The target was oligoribonuclease.

Target sequence: MLAWMDLEMTGLEPDRHVIVEIATIITDDHLAVIAEGPDLVLGATEEQLSQMGDFVTQMHTKSGLLEAIRASTITMADAERATLAFLRQHISEPATVPLCGNSIGTDRRFLQHYMPELESFFHYRNVDVSTIKELARRWHPDVLASMPEKETNHRALDDIRESIAELAHYRDQLFTRPPSE

Starting minibinder sequence: SEREKREKKIEDEAAQALDALYIVATQKYRGNPTEKVYKEAIASSRAQFKKFLEKRKGLMSDKLRKKLESMLDEKLAEIKKAFDEIKAEKAAQ

Predicted complex (target, then binder):
Amino acid sequence: MLAWMDLEMTGLEPDRHVIVEIATIITDDHLAVIAEGPDLVLGATEEQLSQMGDFVTQMHTKSGLLEAIRASTITMADAERATLAFLRQHISEPATVPLCGNSIGTDRRFLQHYMPELESFFHYRNVDVSTIKELARRWHPDVLASMPEKETNHRALDDIRESIAELAHYRDQLFTRPPSE
Amino acid sequence: SEREKREKKIEDEAAQALDALYIVATQKYRGNPTEKVYKEAIASSRAQFKKFLEKRKGLMSDKLRKKLESMLDEKLAEIKKAFDEIKAEKAAQ
């Protein structure tokens, strides 16, 4: 099994910025979806939101996330508990399933800071789709160029689905034993 | 004993699952407080917890199963109360 996650944040520095959306999906080893977890939007104070630069503010405004953050009463602790409850329904032993996503190292730093119980639930190894993308850019630019157009809207659950589809593209084009459908 | 440890783990997991259902259901209703979402969120919460119970059917006593079903009923009442409070808040605006 693979555990997929995406976070939306107010910026890239855990000491200064906060998590504002978290979503999870569980797949099998062949990228078939086993279960979709909750997509949770966390509340943030206006002071916390003021830490966003113009680019991040515009991104979250366009996606509708900023409005949802201001309406949300979900705390960091609420989101951690609900996400863990979902993962524990499907994964019986802690620290056995890798964390998967795009640029997932940033997500781990935020989880270590804000959701340490959740961070420690995953195996320490990652499956980072951005790593495969950087290798494709350098060694197989034709495979990167043939990538289907993404409909990224900067919402966590949809971004996970795009990351899974991206990895499936690389699996089918870059690996010597492609899975059967 | 092994049985006591297994049943305590199931009960703790059930409590966590019910808390998560409350959080998810209230987020959905607050975001779109319609009669349709009210009914769908309650039905979804019940269906998800019934799946939780079904996956563990052979692992728990009848006493534990009945306790977990009672905990579901209590949590659904809490969710409905939260929905009614959200509805009243919107009507007062």

All structures and binding outcomes described here were predicted by computer rather than measured.

## Mutant 1: A20Q

The A20Q mutant was predicted to engage the target far less strongly than the starting design did. A20, on the binder's first helix, had rested against target A82, but with glutamine there the binder could not be placed reliably. A larger, polar side chain may have been a poor match for that nonpolar contact. Alanine stayed.

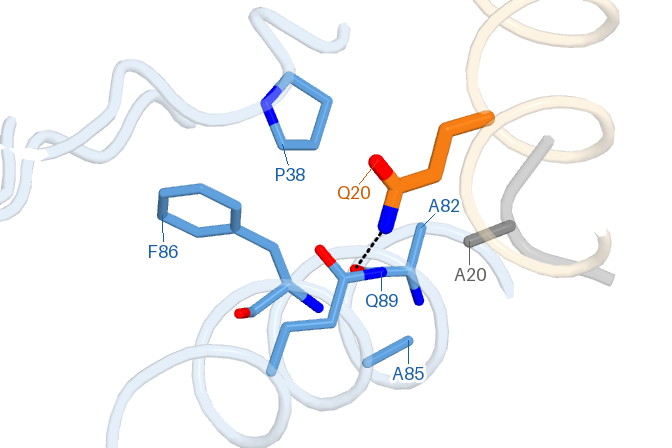
A20Q, with the old side chain in gray, the new one in orange, and target P38, A82, A85, F86 and Q89 in blue. Throughout, dashed lines are the polar contacts of just the one model drawn; the description keeps to bonds found in a majority of the models.

## Mutant 2: Q16M

With Q16M, predicted binding stayed about where it was. This first-helix position traded a hydrogen bond to target R88 for nonpolar contact with target A85. The gain and loss may have roughly cancelled, and the substitution was not kept.

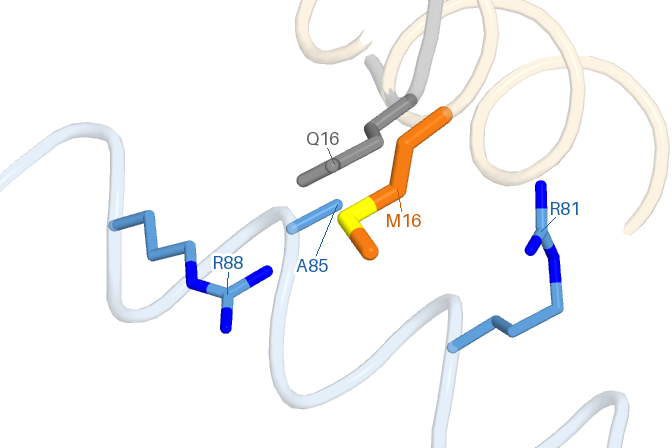
Q16M beside target R81, A85 and R88.

## Mutant 3: A20M

Set against the starting design, A20M came out better in predicted binding. Where alanine had reached only target A82, methionine also lay against P38 and F86. Its long, flexible, nonpolar side chain probably covered this hydrophobic patch in a way that polar glutamine could not. This became the best design so far.

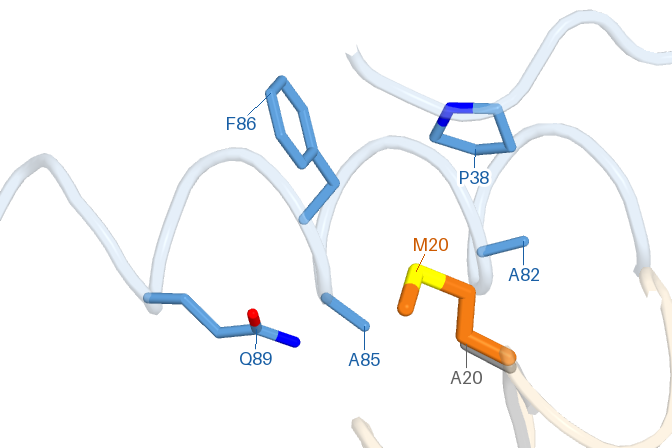
A20M among target P38, A82, A85, F86 and Q89.

## Mutant 4: I23V

The modeling suggested that I23V greatly loosened binding relative to the best design so far. I23, on the first helix, had sat against target I74 and D78, while the mutant had no dependable bound arrangement. Valine is only one carbon smaller, so isoleucine's extra reach seemed to matter, and I23 stayed.

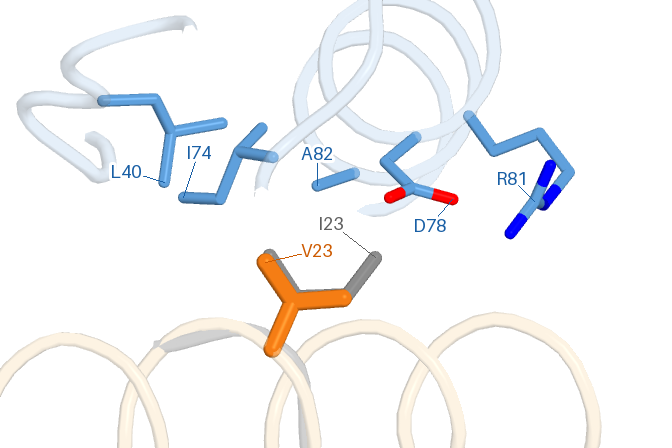
I23V laid onto the earlier design's pose, with target L40, I74, D78, R81 and A82.

## Mutant 5: A17R

Carrying A17R, the binder was expected to attach far less firmly than the best design so far. A17, on the first helix, had only grazed target A85 and Q89. With arginine, no convincing complex emerged, perhaps because there was too little room for a long, charged side chain. The substitution was dropped.

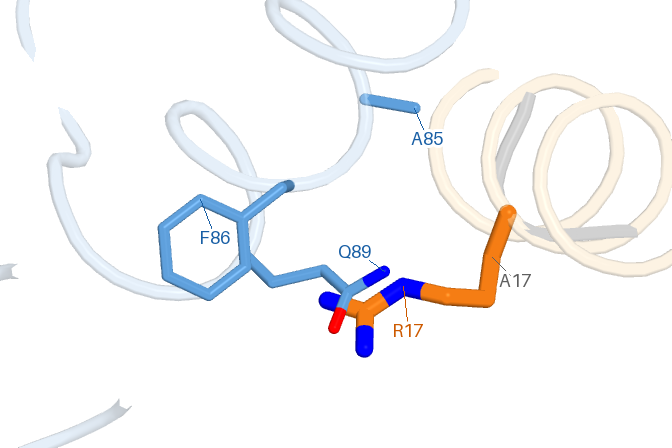
A17R overlaid on the earlier design's pose, near target A85, F86 and Q89.

## Mutant 6: K55Q

Consider K55Q, which made little difference to predicted binding. K55, on the second helix, had just brushed target H90, and glutamine made no lasting contact with the target. There was apparently little to lose, and lysine was retained.

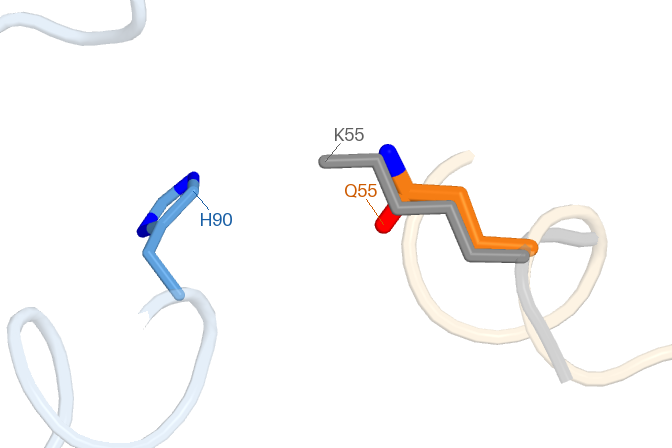
K55Q with target H90.

## Mutant 7: V24I

The V24I mutant was predicted to engage the target much more weakly than the best design so far. V24, on the first helix, had nestled against target P38, and isoleucine left the binder's placement uncertain. The fit against the proline ring may have been too snug for an extra carbon. Valine stayed.

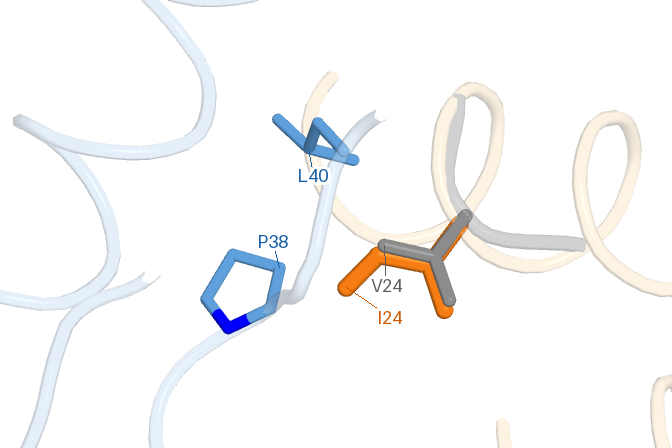
V24I next to target P38 and L40.

## Mutant 8: A17V

With A17V, predicted binding went up sharply. Alanine had scarcely reached target A85 and Q89, whereas valine settled against Q89. Together with the arginine result, this suggested a small gap suited to a compact, nonpolar side chain. A17V/A20M became the best design so far.

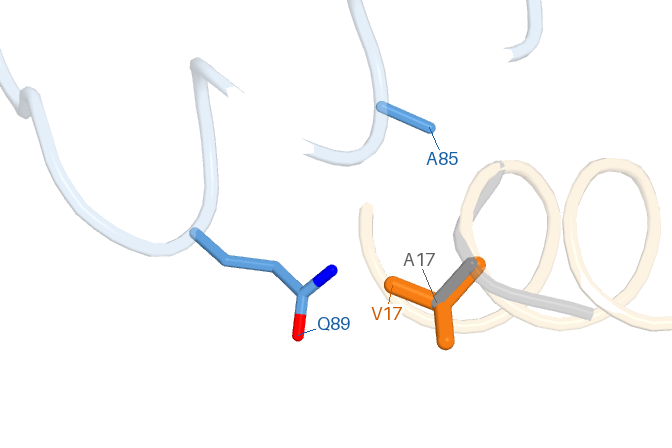
A17V alongside target A85 and Q89.

## Mutant 9: M20V

Compared with A17V/A20M, the M20V mutant came out far worse in computed binding. Methionine had spanned target P38, A82, A85 and F86 in that design, and with valine no trustworthy complex was found. A short, branched side chain probably could not stretch across the patch, so methionine stayed.

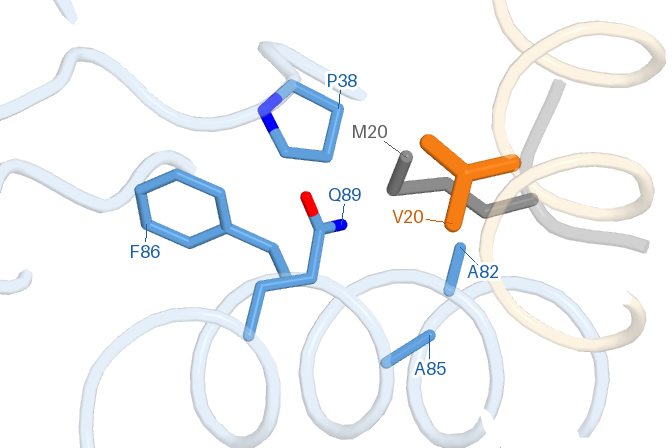
M20V with target P38, A82, A85, F86 and Q89.

## Mutant 10: Q27T

The modeled complex suggested that Q27T bound far more loosely than the best design so far. Q27, on the first helix, had hydrogen-bonded to the backbone of target D39 and V41 while leaning on L40 and I74. Threonine instead met target D78 and A82 as the binder shifted.

In the new position, binder Q16 and V17 gained backbone hydrogen bonds with target Q89, which binder M20 also touched. However, Q16 lost its hydrogen bond to target R88, binder D19 its salt bridge with target R81, and M20 its contact with target A82. Glutamine's long reach and amide group likely held the helix in register, and it was kept.

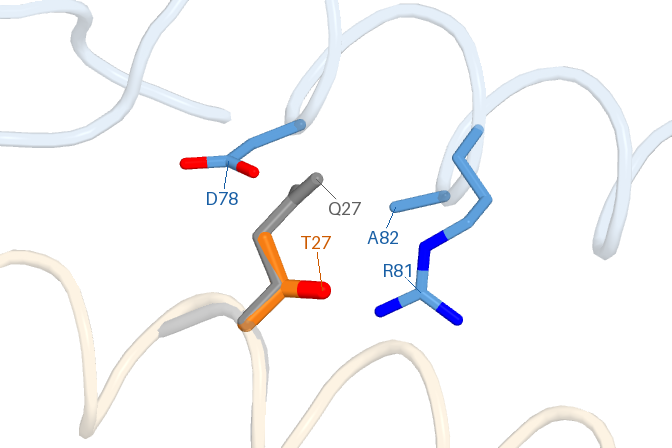
Q27T, with the old binder laid onto the new pose beside target D78, R81 and A82.

## Mutant 11: M20L

Carrying M20L, the binder was expected to hold on far less firmly than the best design so far. Leucine still touched target P38, A82, A85 and F86, but binder D19 lost its salt bridge with target R81, and binder V24 came away from target P38. Branched leucine may have fitted less comfortably than methionine, disturbing its neighbors. M20 stayed.

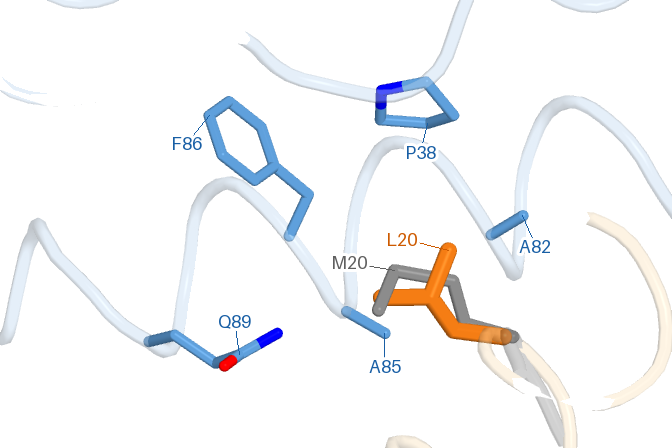
M20L amid target P38, A82, A85, F86 and Q89.

## Mutant 12: E13L

Consider E13L, which improved predicted binding over the best design so far. E13, on the first helix, had made no consistent target contact, but leucine lay against target R88, plausibly along the nonpolar stretch of its side chain.

Elsewhere, binder R30 gained contact with target T73. Binder F52 met target Q89, and binder R56 hydrogen-bonded to that residue's backbone. E13L/A17V/A20M became the best design so far.

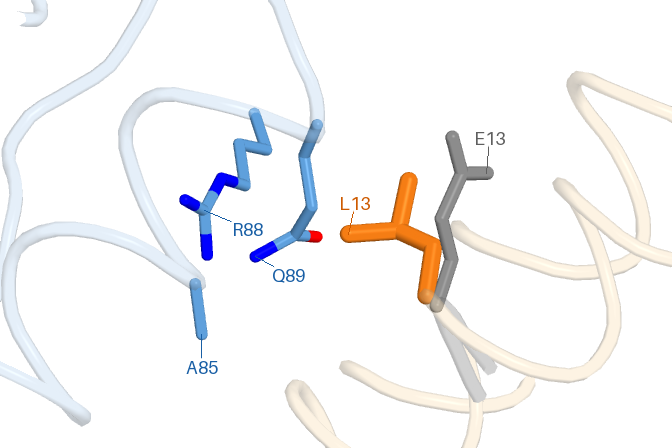
E13L near target A85, R88 and Q89.

## Mutant 13: R56N

The R56N mutant was predicted to engage the target about as strongly as the best design so far. The shorter asparagine, on the second helix, lost the hydrogen bond to the backbone of target Q89. Binder R30 and F52 also parted from target T73 and Q89, respectively, suggesting that these contacts added little. The substitution was not kept.

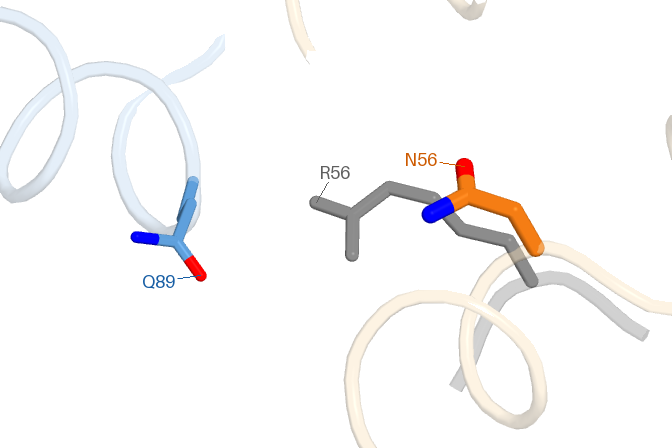
R56N with target Q89.

## Mutant 14: K5E

With K5E, predicted binding held roughly steady. Neither side chain at this first-helix position kept contact with the target, which may be why reversing the charge was tolerated. Binder R30 lost touch with target T73, for no evident reason. K5 stayed.

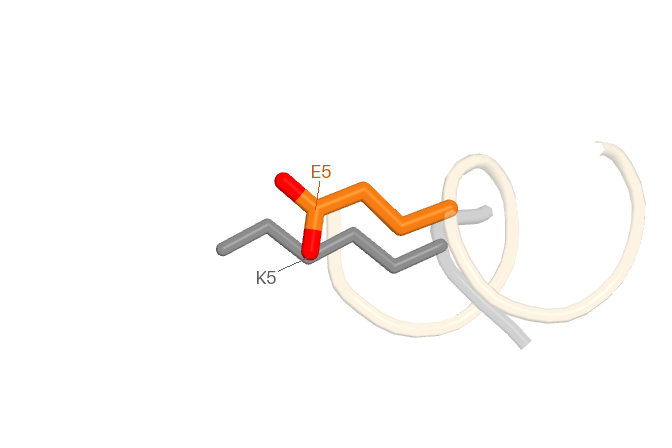
K5E, with no target residue close enough to be drawn.

## Mutant 15: K39E

Against the best design so far, K39E came out about even in computed binding. This second-helix position had no stable target contact as either lysine or glutamate, so its charge seemed unimportant. Lysine was retained.

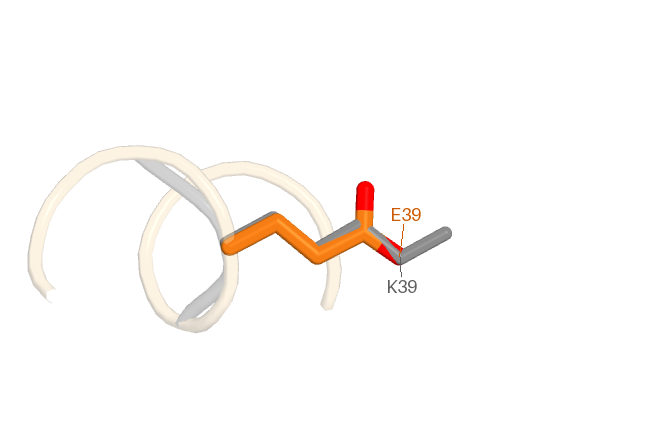
K39E, with no target residue near enough to show.

## Mutant 16: R56Y

The modeled complex suggested that R56Y left binding essentially unchanged from the best design so far. Tyrosine only skimmed target Q89, giving up arginine's hydrogen bond to its backbone. As with asparagine, that bond appeared dispensable, and the substitution was not carried forward.

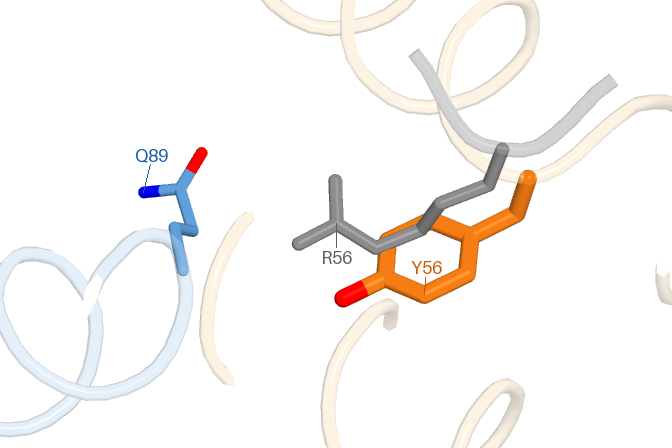
R56Y beside target Q89.

## What the predictions favored

The best design overall was E13L/A17V/A20M, with far better predicted binding than the starting design.

Final sequence: SEREKREKKIEDLAAQVLDMLYIVATQKYRGNPTEKVYKEAIASSRAQFKKFLEKRKGLMSDKLRKKLESMLDEKLAEIKKAFDEIKAEKAAQ

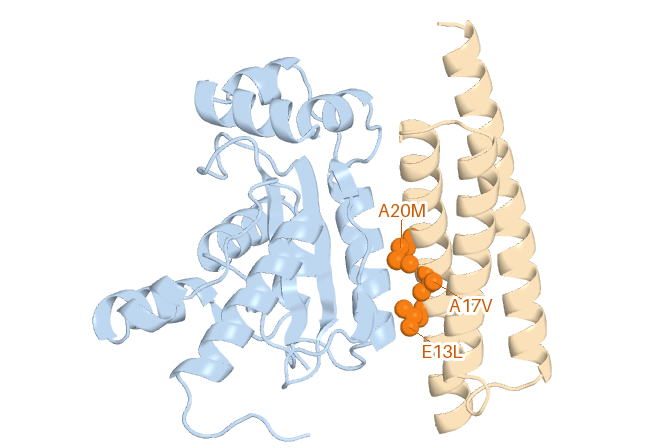
The whole final complex, with the target in pale blue, the binder in pale orange, and the side chains changed by E13L/A17V/A20M as orange spheres.

The predictions favored an interface carried by the binder's first helix, with closely fitted nonpolar side chains. Position 20 did best with flexible methionine across target P38, A82, A85 and F86. Position 17 preferred compact valine against target Q89, and position 13 leucine against target R88. Isoleucine suited position 23, against target I74, D78 and A82, while valine suited position 24, against target P38.

Among the polar contacts, the predictions favored glutamine at binder position 27, reaching the backbone of target D39 and V41. The salt bridge from binder D19 to target R81 also looked worth preserving, though D19 itself was never varied. Position 16 accepted glutamine or methionine. Binder positions 5, 39, 55 and 56 tolerated the substitutions tried, although K55 was tested before it gained the hydrogen bond to the backbone of target Q89 seen in the final design.

The changes to avoid, by these predictions, were polar glutamine or branched valine and leucine at binder position 20, bulky arginine at 17, and short threonine at 27. Even one carbon fewer at 23, or one more at 24, brought a large predicted loss in binding.